# Designing a minibinder against superoxide dismutase

The target is superoxide dismutase from the PVC group, possibly a single domain of it.

Target sequence: MKRIIITAAVLVVAASNAQQAFAHCEVPCGIYADQRRFEQMLEDQKTIQKAMVSINELAAKSDALSKNQLTRWVVTKEEHATNTQHIIAQYFMTQRLKPGSEGYAKKLAAAHAVMVAAMKCKQSVDPATAATLRSAILDFYRAYEGKEPQIEG

Starting binder: MEKYFKEMFKKAKKAKSKAEALSIFWEYAAKMVKDLGLTADEYEELEDYGRDELRKNYLKRFQ

Folding the sequences together gives this model.
């Protein structure tokens, strides 16, 4: 029974074509730029969660290679959480969110919630904090676009 | 492991978007790591299997 489930999972490995989502030539440039940033933040979230899994596994090991890989995963987690905060601050808060626009305060609050969730990912190795970051990113998407995300994370 | 997938797919069936369904998957992946102590290799297999099953059975209704 457990063997059958694992065997079925192996057949799926060939399907990582995230690049096709970027090839929609018919999308207006502004919409593409927004979509790319949301995709980047969702990719950051996946990397952060993977890093936490690796950190938790390696933390029990004492050999030099394991310590090196652990440190690399900690750096990776920090860098991707920081990148998400940078996207929010530089692209959205600075360039896209205009004072006086519809829903301005709500959009700012949702954007700030993403930055806080990313900070908590830096401070934790619990994968639940990475799942919370994803929820915050999608809540910001909902506030920003006014509709449900159709992007694949 | 079956308990987590059963609950995850039940919730994902109610999702309003592809992104929401995938968030439910990532939430349950986090729960499985914590509760079952998955290694990085096991997590990668979970990621591949779980996402493919979700795509095949629940995400096709979104375009």

All structures and binding effects here come from computation, not from measurement.

## A29L+E44D

Q: What happens with A29L in the binder's helix 2 and E44D in helix 3?

A: The design ranks far better and becomes the incumbent. The binder's E44 only grazed the target's K50, whereas the shorter D44 forms a salt bridge with it. L29, like the alanine before it, just brushes the target's Q49. The new charge pair is a plausible cause, but neither mutation is tested alone.

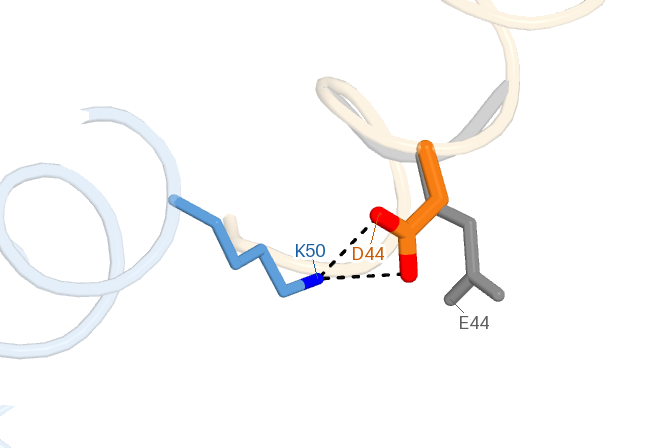
E44D beside the target's K50, with the old side chain gray, the new one orange and target residues blue. Throughout, dashed lines are the polar contacts of just the one model drawn; only those that persist from model to model count as bonds in the text.

## S23D

Q: How does S23D, in helix 2, compare?

A: It ranks worse and is dropped. Serine lightly touched the target's R134 and L138; aspartate hydrogen-bonds to S135 and rests against L138. Elsewhere, the binder's L22 shifts from the target's E152 to I151 and G153, and its R55 loses a salt bridge to E152. That rearrangement may outweigh the new bond.

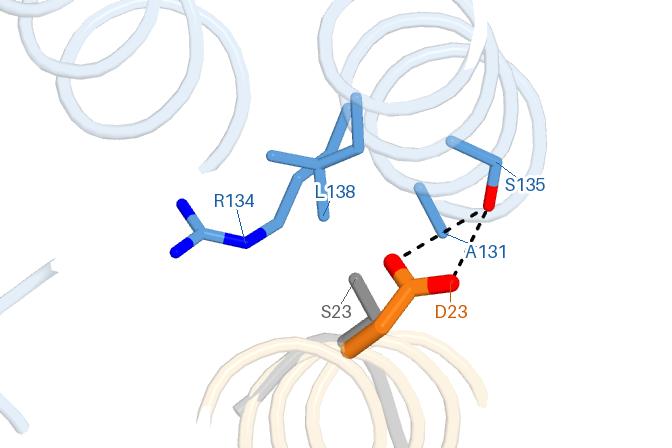
S23D with the target's A131, R134, S135 and L138.

## E27Q

Q: What if E27Q removes a charge from helix 2?

A: The modelled interface improves, giving a new incumbent. Glutamate skimmed the target's A131, and glutamine skims both A131 and S135. The binder's W26 also gains side-chain contact with the target's Q49. These small changes don't clearly explain the gain.

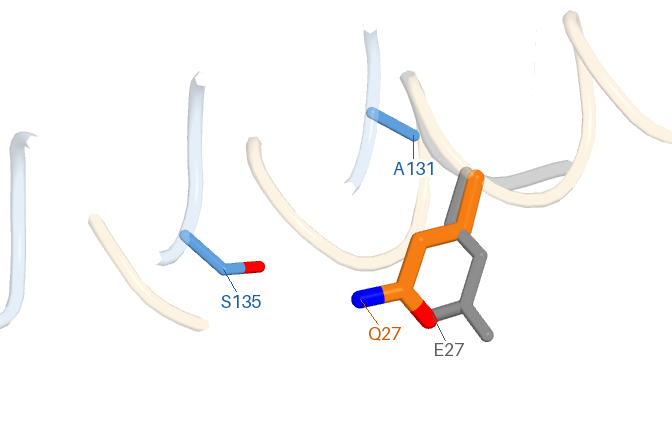
E27Q near the target's A131 and S135.

## S17G+Y43K

Q: How does the loop mutation S17G fare alongside Y43K in helix 3?

A: The pair is a large predicted loss, and the binder cannot be placed reliably. In the incumbent, S17 hydrogen-bonds to the target's E148, while Y43 hydrogen-bonds to the target's Q49 and lies against K50 and V53. Either mutation could be responsible.

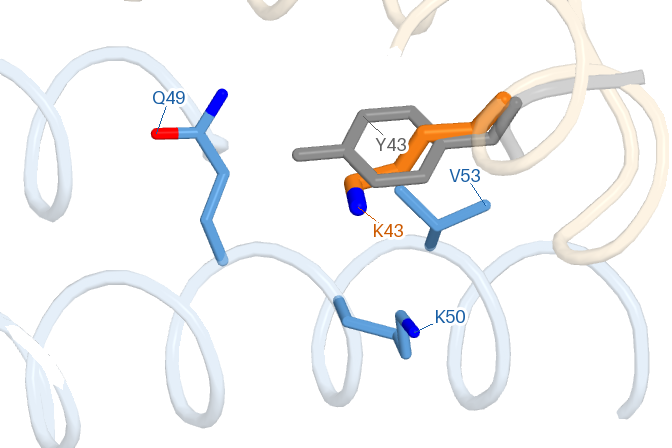
Y43K laid onto the earlier design's pose, with the target's Q49, K50 and V53.

## W26K

Q: What does W26K do in helix 2?

A: It ranks far worse, with no dependable binding pose. The binder's tryptophan lay against the target's K46, Q49 and R134, with a backbone hydrogen bond to Q49. Lysine offers no broad ring and brings positive charge toward two positive residues, probably a poor match on both counts.

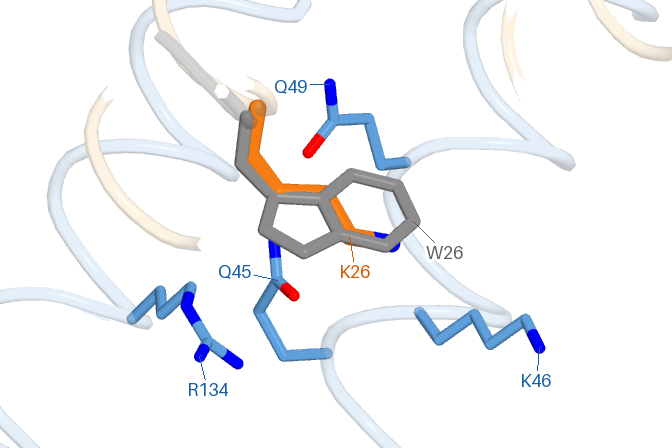
W26K with the target's Q45, K46, Q49 and R134.

## R55K

Q: What comes of R55K, which swaps one positive residue for another in helix 3?

A: The ranking is about the same, so the incumbent stays. Arginine formed a salt bridge with the target's E152, while lysine makes no lasting contact. That bridge appears dispensable in this design.

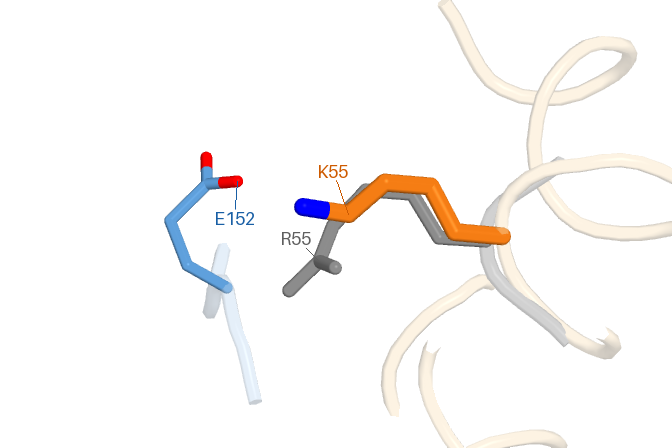
R55K and the target's E152.

## Y43F

Q: What happens when Y43F removes the tyrosine's hydroxyl?

A: Predicted binding diminishes sharply, and the pose becomes uncertain. Phenylalanine keeps the ring that met the target's K50 and V53, but its side chain cannot hydrogen-bond to Q49. This suggests the hydroxyl helps anchor the binder.

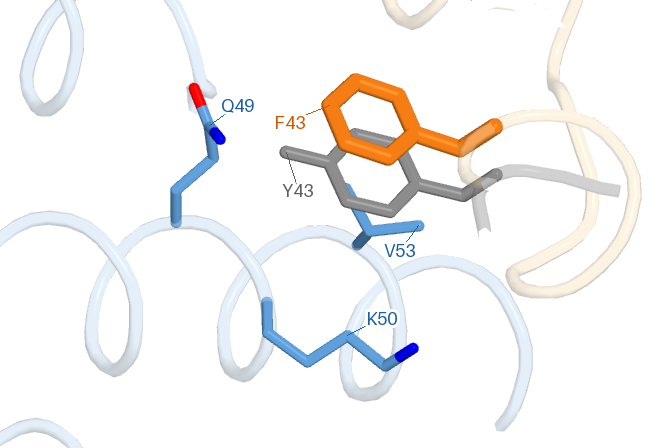
Y43F with the target's Q49, K50 and V53.

## T39Y

Q: How does T39Y fare in the loop before helix 3?

A: It ranks far worse, and no trustworthy pose emerges. The binder's threonine sat against the target's E57. A bulky ring may not fit there, or the loop may need threonine to hold its shape.

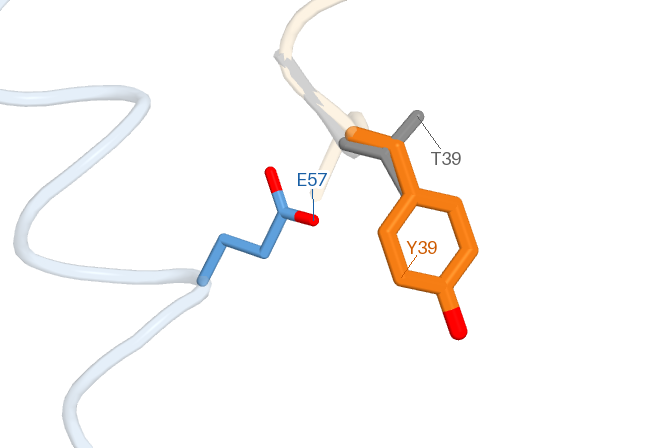
T39Y beside the target's E57.

## Y43L

Q: And leucine at position 43, with Y43L?

A: The result is a large predicted loss, with the binder's placement unresolved. Leucine could in principle suit the target's hydrophobic V53, but it lacks both tyrosine's flat ring and a group to hydrogen-bond with Q49. Hydrophobicity alone seems insufficient.

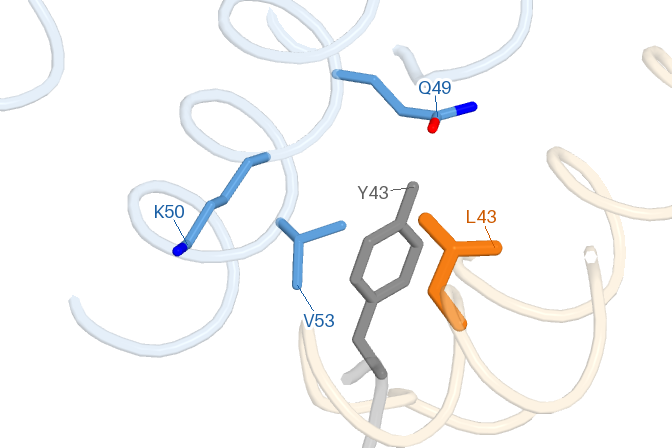
Y43L with the target's Q49, K50 and V53.

## W26Y

Q: What does W26Y, one aromatic for another, bring?

A: It is predicted to boost binding and becomes the incumbent. Tyrosine keeps the contacts with the target's K46 and R134 and the backbone hydrogen bond to Q49, though it no longer leans on Q49. The binder's R51 gains a salt bridge to the target's E152 and a hydrogen bond to the G153 backbone, while approaching the like-charged R134. The smaller ring may leave room for this arrangement.

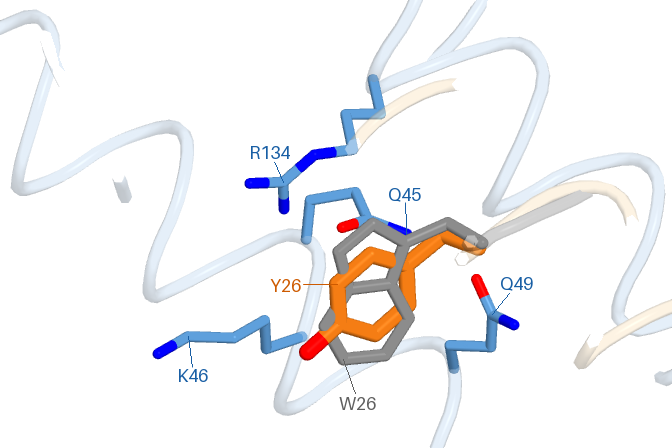
W26Y with the target's Q45, K46, Q49 and R134.

## E47M

Q: What is the effect of E47M in helix 3?

A: The modelled interface deteriorates greatly. Glutamate formed a salt bridge with the target's K50, and methionine finds no stable partner. The binder's R51 also loses its bridge to the target's E152. Two like-charge encounters disappear, but that apparently cannot make up for the missing charge pairs.

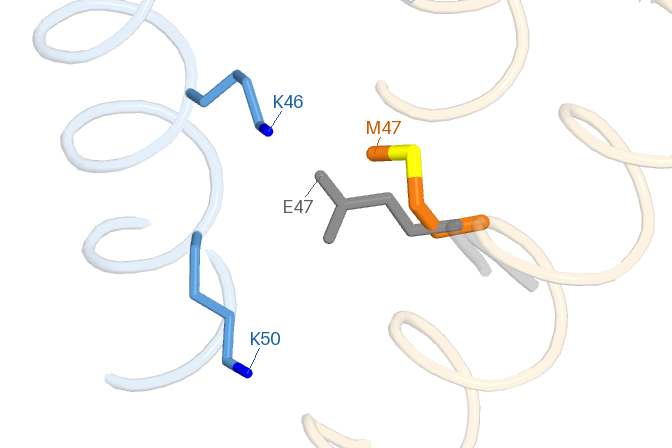
E47M near the target's K46 and K50.

## R51L+R55S

Q: What if R51L+R55S replaces two arginines in helix 3?

A: The design ranks worse. Both arginines bridged to the target's E152, and R51 also bonded to the G153 backbone; neither replacement holds a contact. The binder's K18 picks up a bridge to E152, and R51's repulsion from the target's K46 and R134 is gone, but these seem too little compensation. The two mutations' shares cannot be separated.

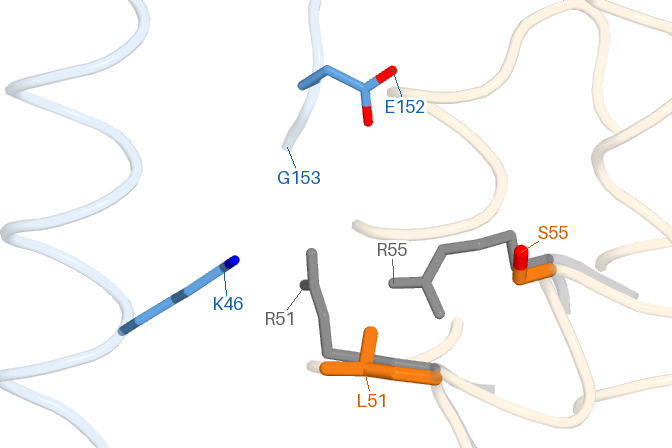
R51L+R55S with the target's K46, E152 and G153.

## Q27T

Q: How does Q27T, a shorter neutral side chain, compare?

A: The ranking is essentially unchanged, and Q27 stays. Glutamine brushed the target's A131 and S135, while threonine brushes only A131. Such faint contacts seem to count for little.

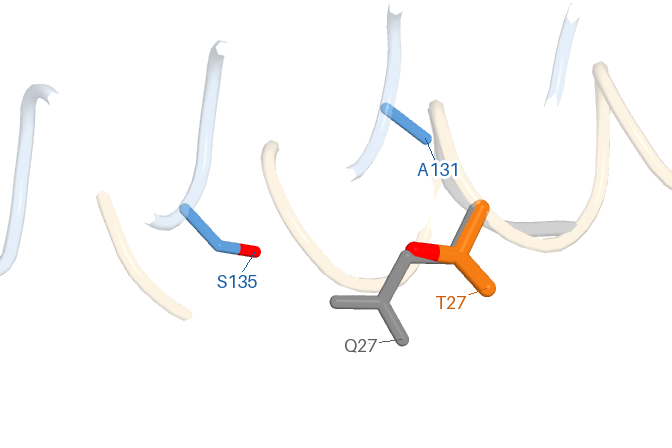
Q27T near the target's A131 and S135.

## A40Q

Q: What follows from A40Q at the start of helix 3?

A: It ranks far worse and leaves the pose in doubt. The binder's A40 made a backbone hydrogen bond to the target's E57. That requires a close approach, which glutamine's longer side chain may obstruct.

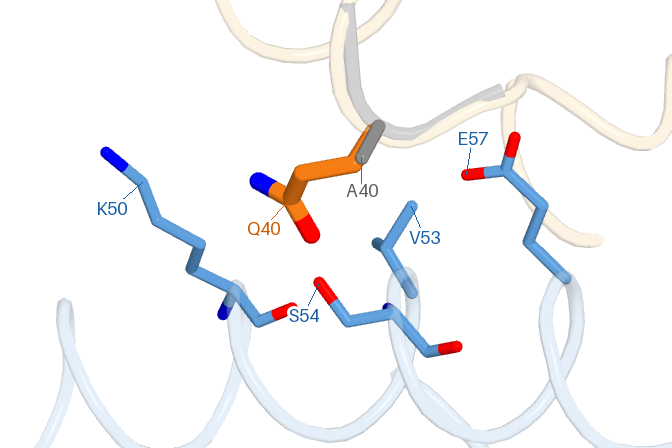
A40Q laid onto the earlier design's pose, with the target's K50, V53, S54 and E57.

## Y26E

Q: What happens when Y26E puts an acid at position 26?

A: Predicted binding falls steeply. Glutamate keeps the backbone hydrogen bond to the target's Q49, adds another bond to it and still touches R134, but loses K46. The binder's S23 loses its hydrogen bond to the target's S135, and its R51 loses the bridge to E152. With both lysine and glutamate ranking poorly, this site appears to want a ring more than a charge.

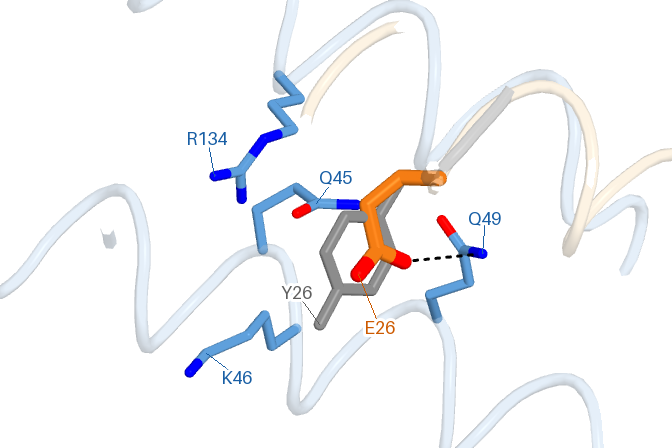
Y26E with the target's Q45, K46, Q49 and R134.

## Y43R

Q: How does Y43R fare?

A: This is a large predicted loss, without a credible pose. Arginine can donate hydrogen bonds, but it replaces the ring against the target's V53 with a flexible chain and brings positive charge near K50. Hydrogen-bonding ability alone seems not to replace tyrosine.

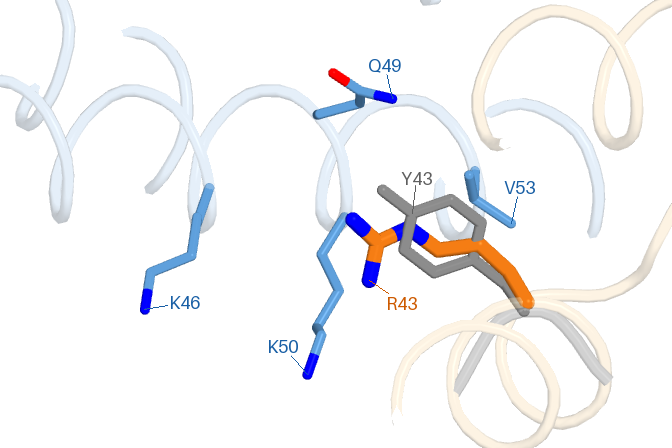
Y43R laid onto the earlier design's pose, with the target's K46, Q49, K50 and V53.

## Y43F with Y26 in place

Q: What does Y43F do now that the incumbent carries Y26?

A: It again ranks far worse, although this time there is a pose to inspect. Phenylalanine touches the target's Q49 and V53 but loses the Q49 hydrogen bond and the K50 contact. The binder's A19 and L22 also slip off the target's L138 and E152, while its K18 and L22 pick up I151. The hydroxyl again appears important for seating the binder.

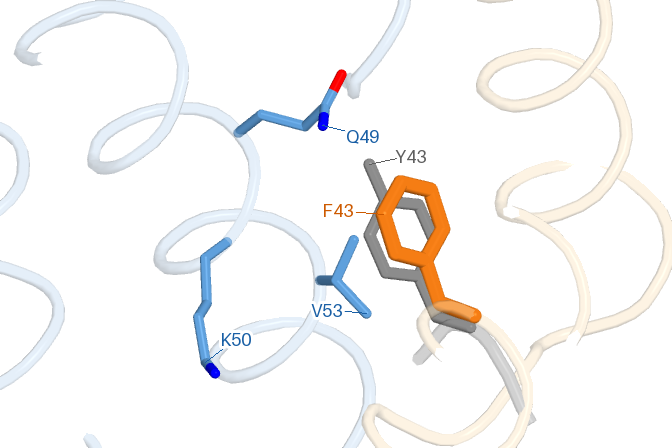
Y43F with the target's Q49, K50 and V53.

## What this target wants

The best design carries W26Y+E27Q+A29L+E44D. It ranks far better than the start, and its interface is predicted with confidence.

Final binder: MEKYFKEMFKKAKKAKSKAEALSIFYQYLAKMVKDLGLTADEYDELEDYGRDELRKNYLKRFQ

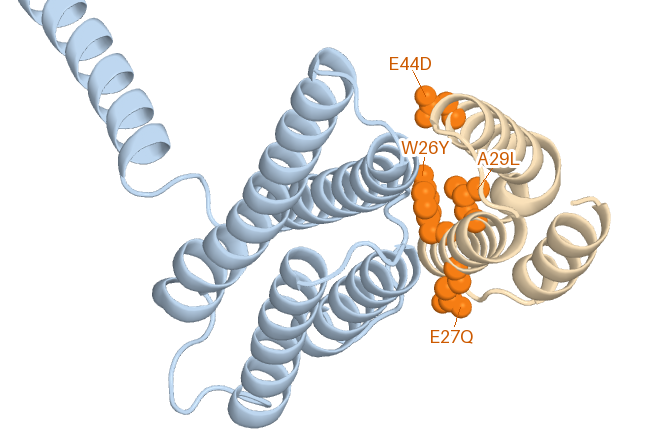
The final complex, with the target pale blue, the binder pale orange and side chains that differ from the start as orange spheres.

The predictions favor two aromatic anchors on the binder. Position 43 calls for tyrosine, with its ring against the target's K50 and V53 and its hydroxyl available to Q49. Position 26 calls for a ring against the target's K46 and R134, with tyrosine preferred to tryptophan.

Around these, they favor complementary charge: the binder's D44 and E47 facing the target's K50, and its R51, with the more replaceable R55, facing E152. Small residues are preferred at binder positions 39 and 40, beside the target's E57, and either glutamine or threonine serves at 27. The binder's A19, A30, V33 and K34 also make contacts, but are never varied.

The predictions argue against replacing Y43, putting a charge at 26, adding bulk at 39 or 40, introducing aspartate at 23, or giving up the acid at 47.